# Designing a minibinder for the universal stress protein of Peptococcus simiae

Target sequence: MMKHILLPIDGSECALRAVAAANEMALAFGAKVTLLYVIPDPRKEGVIQGQEAMILSESKAAPLARQHLEKAQKSLDPGIQTAISLQKGVVSRTIEKEAASNDYDFIVMGTEGMGSALKRLLLGSVTRHVLEHVTIPVLVIR

Starting binder: MILILEDGNITIEANIKELEKILEFAKKLKKYYPKRKLVVKDGIARLILGKDEKSFEKAFKEYEKEAEKVIDIDDDDFIEKIKK

The two are predicted to dock like this:
């Protein structure tokens, strides 16, 4: 039964397409949507990205994440029951843990572009991790 | 189970053993994606769902070339067709 959608977002264009798709799915299934933003933990993501993310995450990241979450929430049909979750950690593992620890039936995620017409899905590292480790359906948006 | 949304079409892909789950998911989408065909190859079921005829036929044509079976899921005996 498809009653609860997990919708990870990060403020990117791919995330915007994912929000639009989640809107359509939530209306089709009568499902509620939890919007999840994961602030990367710089100590666990990598040196170069971690240094810049660390500076932002300790003073500015939460307000920016909340801004993205609120914008996404407002773009969803007002009849859809929504919740916001703001977490910090390794992005892919945090999504995996959230999907496993709560009553989600369905994940909506964006992806990067695709190759040929007989194509293998070209995935970002976060999306690939989620597809490999979760057991619930995942909708991938191109 | 993986669902791919591209160009207004959804393709639901999973192992053929999960066909009942694929079909249950697709029933909820019939209002929004009325065009549909099931393609089976190498034990993998791909249910192509479309909003309109033109985009659906374009997407379906790519899968049809490699299909071992193409099945109309509105057919009441579709399980028997899959077993052939």
């Amino acid at each position: 039964m498809m009653k609860h959608i997990l919708l990870p977002i990060d403020g990117s264009e791919c995330a915007l397409r994912a929000v639009a798709a989640a809107n359509e799915m939530a209306l089709a299934f009568g499902a509620k949507v939890t919007l999840l933003y994961v602030i990367p933990d710089p100590r666990k993501e990598g040196v170069i990205q971690g240094q810049e993310a660390m500076i932002l995450s300790e003073s500015k990241a939460a307000p920016l994440a909340r801004q993205h979450l609120e914008k996404a929430q407002k773009s969803l049909d007002p009849g859809i029951q929504t919740a916001i979750s703001l977490q910090k950690g390794v992005v892919s593992r945090t999504i995996e843990k959230e999907a496993a620890s709560n009553d989600y039936d369905f994940i909506v995620m964006g992806t990067e572009g695709m190759g040929s017409a007989l194509k293998r899905l070209l995935l970002g590292s976060v999306t690939r991790h989620v597809l490999e480790h979760v057991t619930i359906p995942v909708l991938v948006i191109r | 189970m993986i669902l791919i949304l591209e160009d207004g079409n959804i393709t639901i892909e999973a192992n053929i053993k999960e066909l009942e789950k694929i079909l249950e998911f697709a029933k909820k989408l019939k209002k929004y994606y009325p065009k549909r065909k099931l393609v089976v190859k190498d034990g993998i079921a791909r249910l192509i769902l479309g909003k309109d005829e033109k985009s659906f036929e374009k997407a379906f044509k790519e899968y049809e070339k490699e299909a071992e079976k193409v099945i109309d899921i509105d057919d009441d005996d579709f399980i028997e067709k899959i077993k052939k």

All structures and binding changes here came from a computational model judging predicted interfaces, and none was measured.

## The binder's first helix and first strand

In round 1, the L29W variant was predicted to engage the target less strongly than the starting design, which served as the current lead. Leucine in the binder's first helix had rested against target M25 and F29. With tryptophan, the model could not place the binder reliably, perhaps because the large ring did not fit this hydrophobic patch.

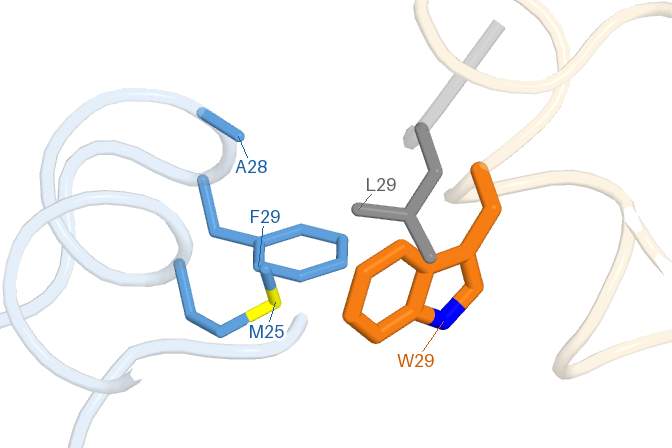
Binder mutation L29W near target M25, A28 and F29, with the old side chain gray, the new one orange and target residues blue. Here and below, any dashes link polar atoms that lie close in one sampled model; the discussion ignores those that don't recur across predictions.

Round 2 combined I2V, I10A, K51E and E66D, which severely impaired predicted binding. Binder I2 had leaned on target L131, I10 had grazed target M25, and K51 had formed a salt bridge with target E24; binder E66 had no stable contact. No dependable complex emerged. Smaller hydrophobic side chains and a new negative charge facing target E24 were both plausible causes.

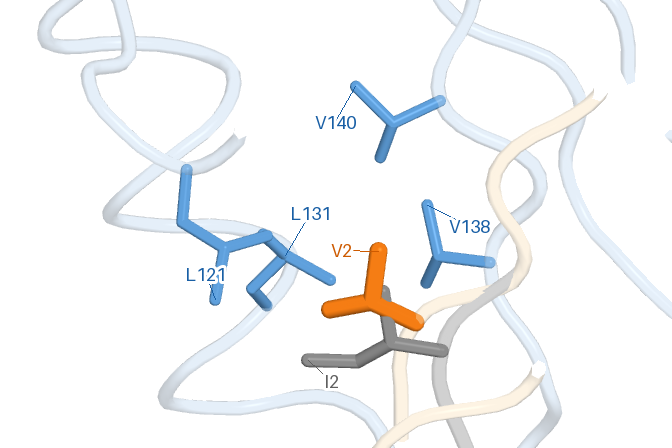
Binder mutation I2V near target L121, L131, V138 and V140.

In round 3, L3F, L5I, E6D and E62N pushed predicted binding neither up nor down. The binder's first strand kept its backbone hydrogen bonds to target V138, V140 and R142. Binder F3 met target F106 and L139 as leucine had, and I5 reached target L139 as well as I141. The shorter D6 lost the salt bridge to target R142, while binder position 62 stayed clear. The starting design remained the current lead.

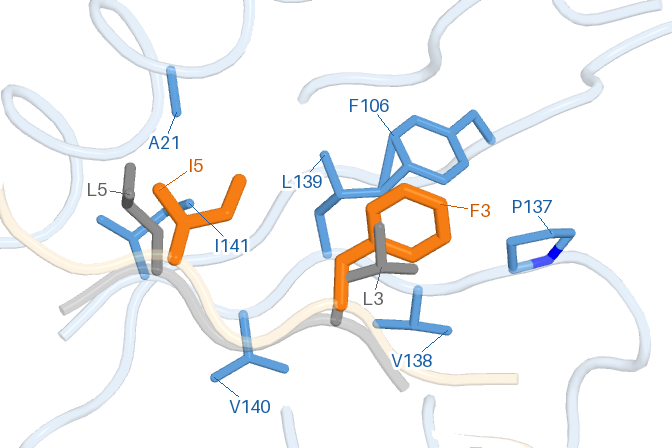
Binder mutations L3F and L5I near target F106, L139, V140 and I141.

Round 4 brought L3I, L29A, Y32E and E66A, whose computed effect on binding was a reduction. Binder L3 had sat against target F106 and L139, L29 against target M25 and F29, and Y32 against target A28. The variant's placement was uncertain. Lost hydrophobic surface in the helix may have mattered, though no mutation could be singled out.

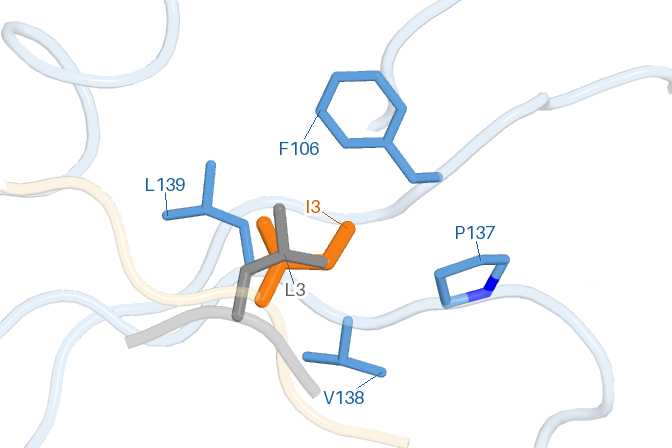
Binder mutation L3I near target F106, P137, V138 and L139.

With L29Q in round 5, the modelled association deteriorated sharply, again leaving no trustworthy binding geometry. Glutamine would put a polar amide where leucine had covered target M25 and F29. Together with the tryptophan result, this suggested that the site needed both hydrophobicity and moderate size.

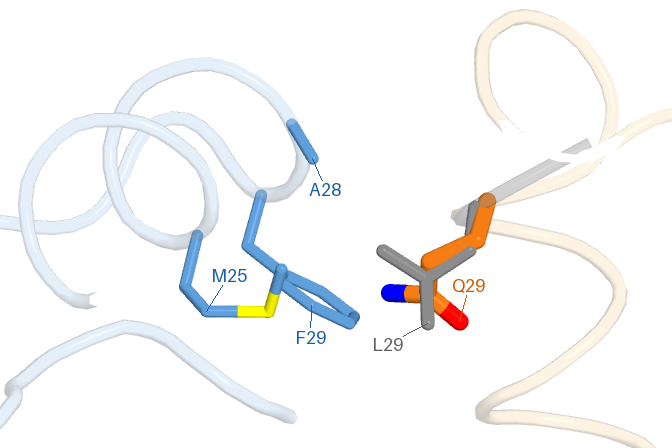
Binder mutation L29Q, with the variant overlaid on the earlier design's pose, near target M25, A28 and F29.

## Helix positions beside target A28 and F29

Round 6 set K28N against the current lead, and the variant was predicted to bind tighter. Both lysine and asparagine lay against target F29, while the salt bridge from binder E6 to target R142 dropped out of this model. The contacts did not explain the gain, although a short neutral side chain might suit the aromatic neighbour better than a long charged one. K28N was carried forward.

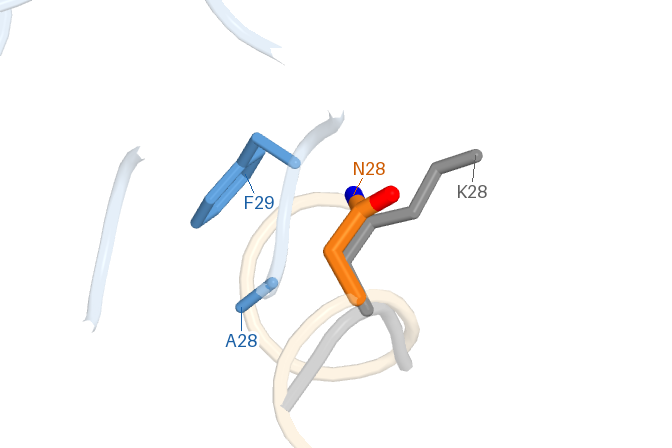
Binder mutation K28N near target A28 and F29.

In round 7, the Y32R variant was predicted to engage the target more strongly than the current lead. Tyrosine had touched target A28, whereas arginine lay against target E24. A positive charge near that acidic residue plausibly helped, though no salt bridge was identified. The current lead now held K28N and Y32R.

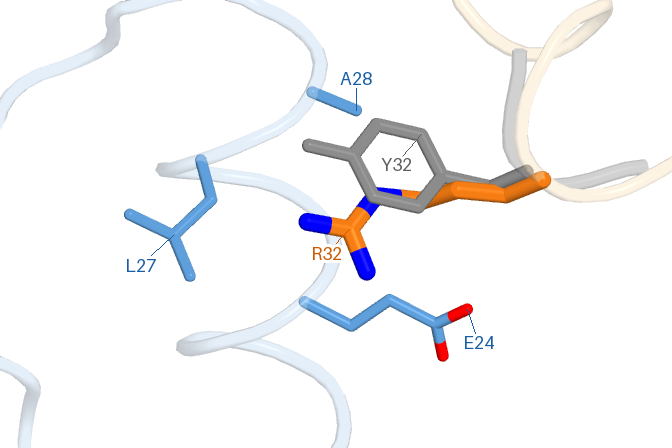
Binder mutation Y32R near target E24, L27 and A28.

## The paired strand and its neighbours

Round 8 combined L5G, I10L, F25L and K51Q, which greatly impaired predicted binding. Binder G5 kept the backbone hydrogen bonds but had no side chain to cover target I141, and L10 made only glancing contacts. Binder L25 retained target M2 and F29 but lost F106 and P137, and Q51 gave up the salt bridge to target E24. New contacts from binder E62 to target S116 and A117 apparently did not compensate.

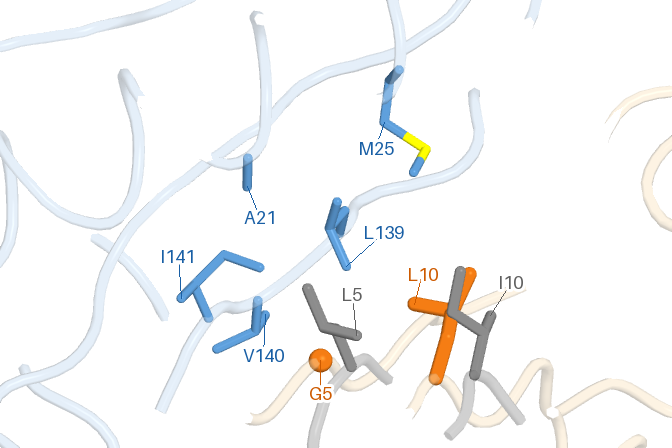
Binder mutations L5G and I10L near target A21, M25, L139 and I141.

In round 9, I2L, L5W, F25L and L29H pushed predicted binding far downward. All were hydrophobic contact positions: binder I2 had met target L131 and V140, L5 target I141, and F25 and L29 the patch around target F29. The model found no reliable arrangement. Crowding by tryptophan or the polarity of histidine could have contributed.

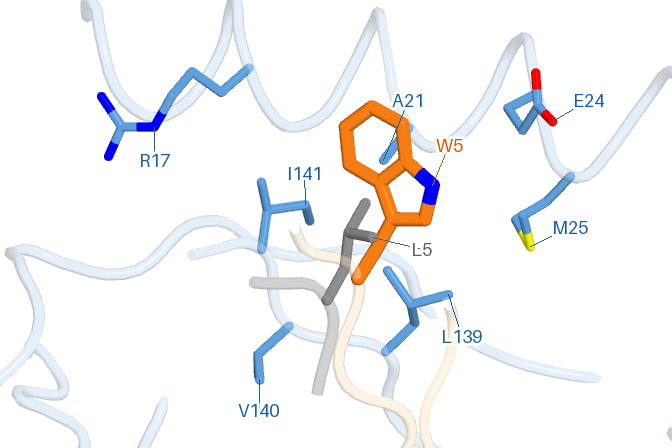
Binder mutation L5W near target A21, M25, L139 and I141.

Round 10 introduced M1K, L3I, E24K and K51Y, and the computed effect on binding was a large reduction. The binder shifted. Its K1 hydrogen-bonded to the backbone of target V134 and I136, replacing methionine's contacts with target P137 and V138, while I3 lost its pairing with target V138 and V140. Binder K24 no longer held target M1 and M2, and Y51 lost the link to target E24. The disrupted strand pairing was probably costly.

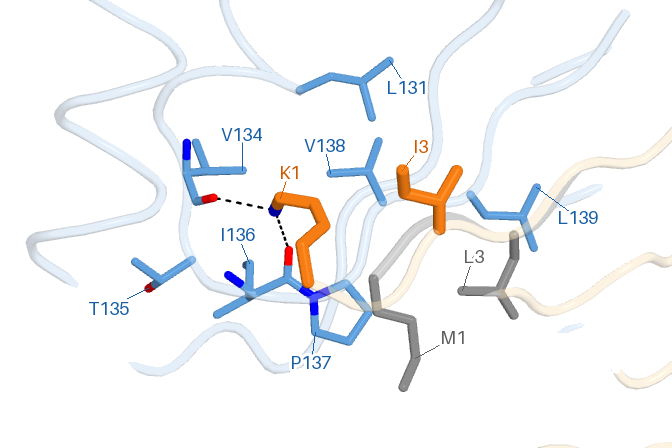
Binder mutations M1K and L3I near target V134, I136, P137 and V138.

With L5E, E6Y, F25L and N28A in round 11, the modelled association deteriorated badly. The binder moved, and its E5 took over the salt bridge to target R142 from position 6, where tyrosine made only slight contact. Position 5 lost its backbone bonds and its contact with target I141. Binder L25 kept only target M2, while A28 still met target F29. A salt bridge seemed a poor substitute for strand pairing and hydrophobic burial.

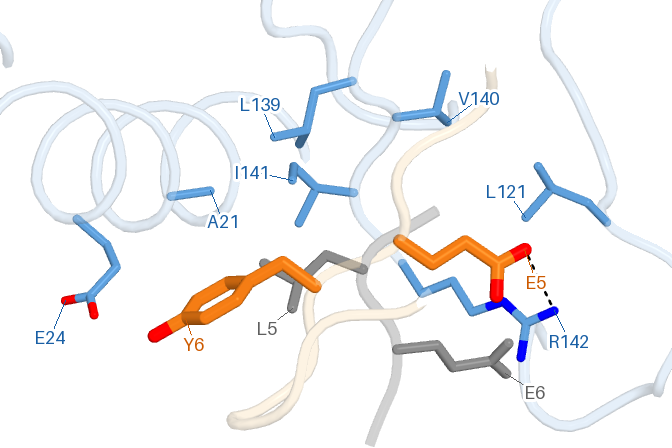
Binder mutations L5E and E6Y near target V140, I141 and R142.

Round 12 set L3Y, E6R, F25Y and K51D against the current lead, and the variant was predicted to bind much more weakly. The strand slid out of register: binder R6 took over L5's contacts with target V140, I141 and R142 and formed a salt bridge with target E24. Binder Y3 moved to target L131, Y25 kept only target F29, and D51 disengaged. The charge reversals may have encouraged the slip.

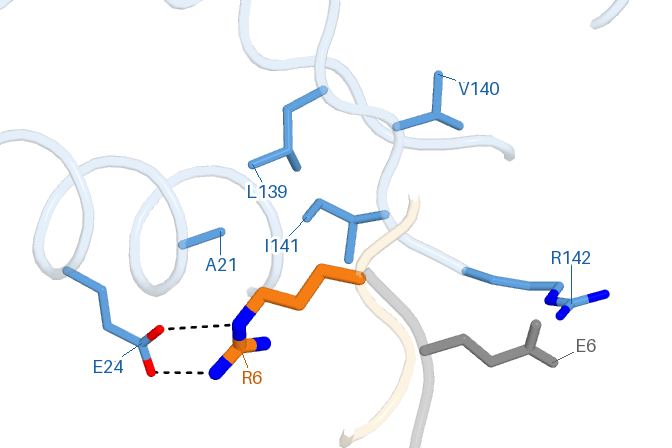
Binder mutation E6R near target E24, V140, I141 and R142.

## The binder's sheet and the patch around target F106

In round 13, the T11V variant was predicted to engage the target less strongly than the current lead. Neither side chain at this position in the binder's second strand made lasting contact with the target, so the interface offered no explanation.

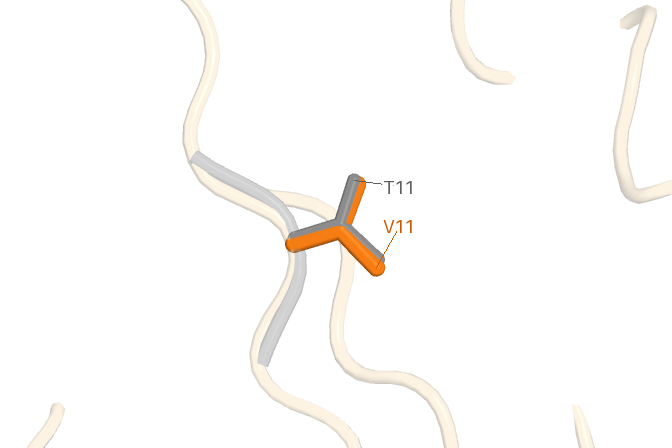
Binder mutation T11V, with no target residue near enough to draw.

Round 14 combined L3W, F25I, N28L and R32L, which strongly impaired predicted binding. Binder W3 kept the strand pairing and reached target M2, F29 and F106 as well as L139, but I25 only brushed target M2. Binder L28 added target M1 to its contact with F29, and L32 lay uncharged against target E24. Tryptophan seemed to occupy the patch F25 had covered, and both earlier helpful mutations had been replaced.

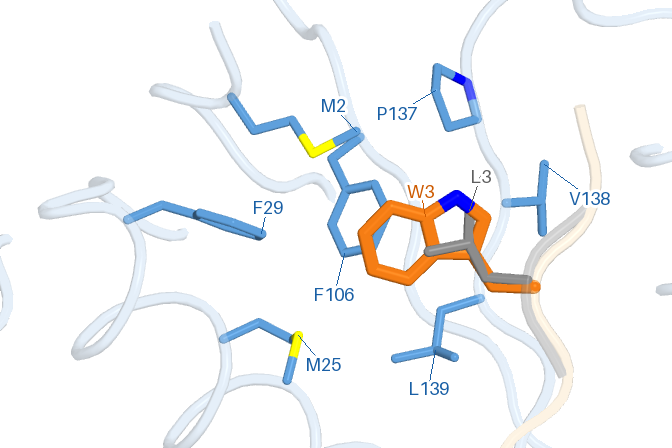
Binder mutation L3W near target M2, F29, F106 and L139.

In round 15, I4V, E6Q, R32Q and Y33K pushed predicted binding downward. Binder V4 added a contact with target L118, but Q6 touched target R142 without a salt bridge, and Q32 moved from target E24 to A28. Binder K33 replaced tyrosine's hydrogen bond to target E24 with a salt bridge, while K51 lost its own. The rearranged charges may have been less complementary overall.

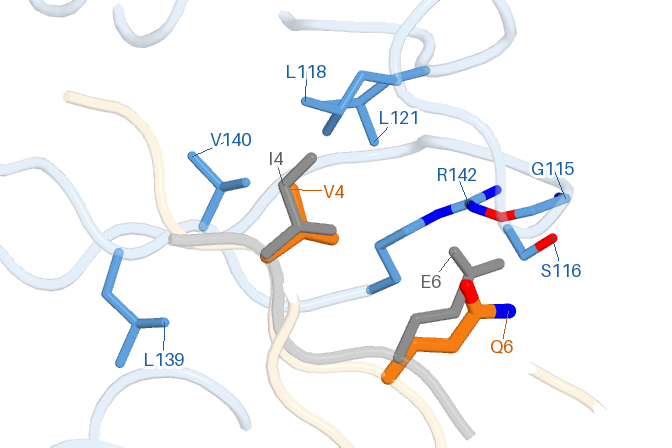
Binder mutations I4V and E6Q near target L118, V140 and R142.

Round 16 tested L3F alone, and its computed effect on binding was a reduction. Phenylalanine kept the backbone bonds and the contact with target L139, and added target F106. Elsewhere, binder L5 gained target A21 and I4 lost target R142. These changes did not clearly explain the decline.

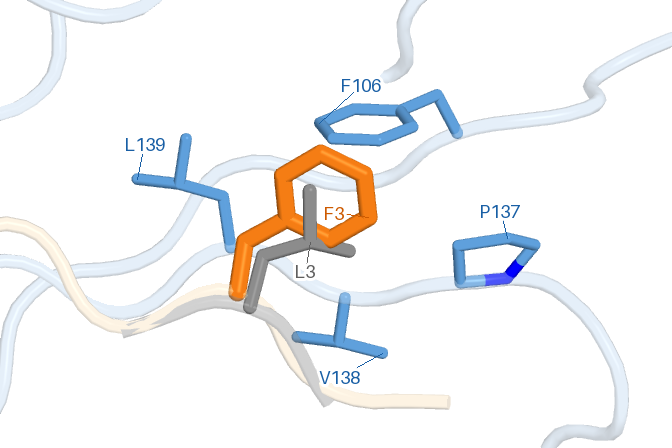
Binder mutation L3F near target F106, P137, V138 and L139.

With L3F, N9V, F25Y and K35Y in round 17, the modelled association improved. Binder F3 again reached target F106, while Y25 left target F106 and P137, kept M2 and F29, and gained M1. Binder positions 9 and 35 made no stable target contact before or after. The rings at 3 and 25 may have shared the patch better together, or V9 and Y35 may have steadied the binder's sheet. Neither idea was tested separately, and all four mutations were kept.

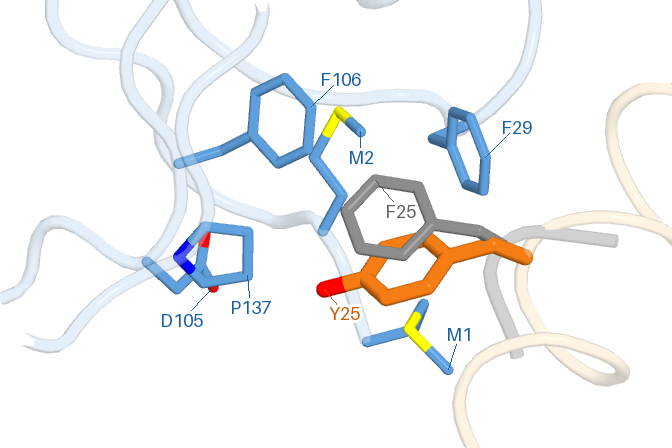
Binder mutation F25Y near target M1, M2, F29 and F106.

## What the predictions favor

The best design came from round 17 and carried L3F, N9V, F25Y, K28N, Y32R and K35Y. Its interface was modelled with confidence, and its predicted binding was far better than the starting design's.

Final binder: MIFILEDGVITIEANIKELEKILEYAKNLKKRYPYRKLVVKDGIARLILGKDEKSFEKAFKEYEKEAEKVIDIDDDDFIEKIKK

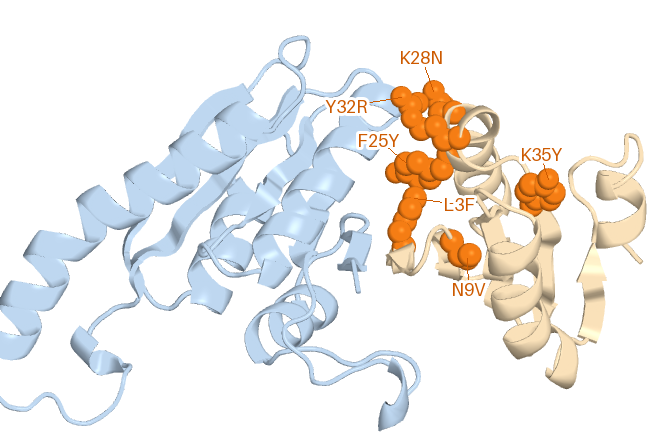
The whole final complex, with the target pale blue, the binder pale orange and side chains that differ from the start as orange spheres.

The predictions favor a binder strand held in register, with positions 1, 3 and 5 hydrogen-bonded to the backbone of target V138, V140 and R142. Its side chains are mostly hydrophobic: M1 against target P137, I2 against target L131, leucine or phenylalanine at 3 against target L139, and a medium aliphatic residue at 5 against target I141. Phenylalanine at 3 was favored only in combination.

On the binder's helix, they favor leucine at 29 over target M25 and F29, an aromatic ring at 25 beside target M2 and F29, and asparagine over lysine at 28. Around the rim, binder E6 complements target R142, while Y33 and K51 hold target E24. Arginine was preferred to tyrosine at 32, although its contact did not persist in the final model.

The clearest things to avoid are very bulky or polar residues at binder position 29. Glycine or a charge at 5, an aliphatic residue at 25, and loss of the positive charge at 51 also accompanied large predicted losses, but only alongside other mutations.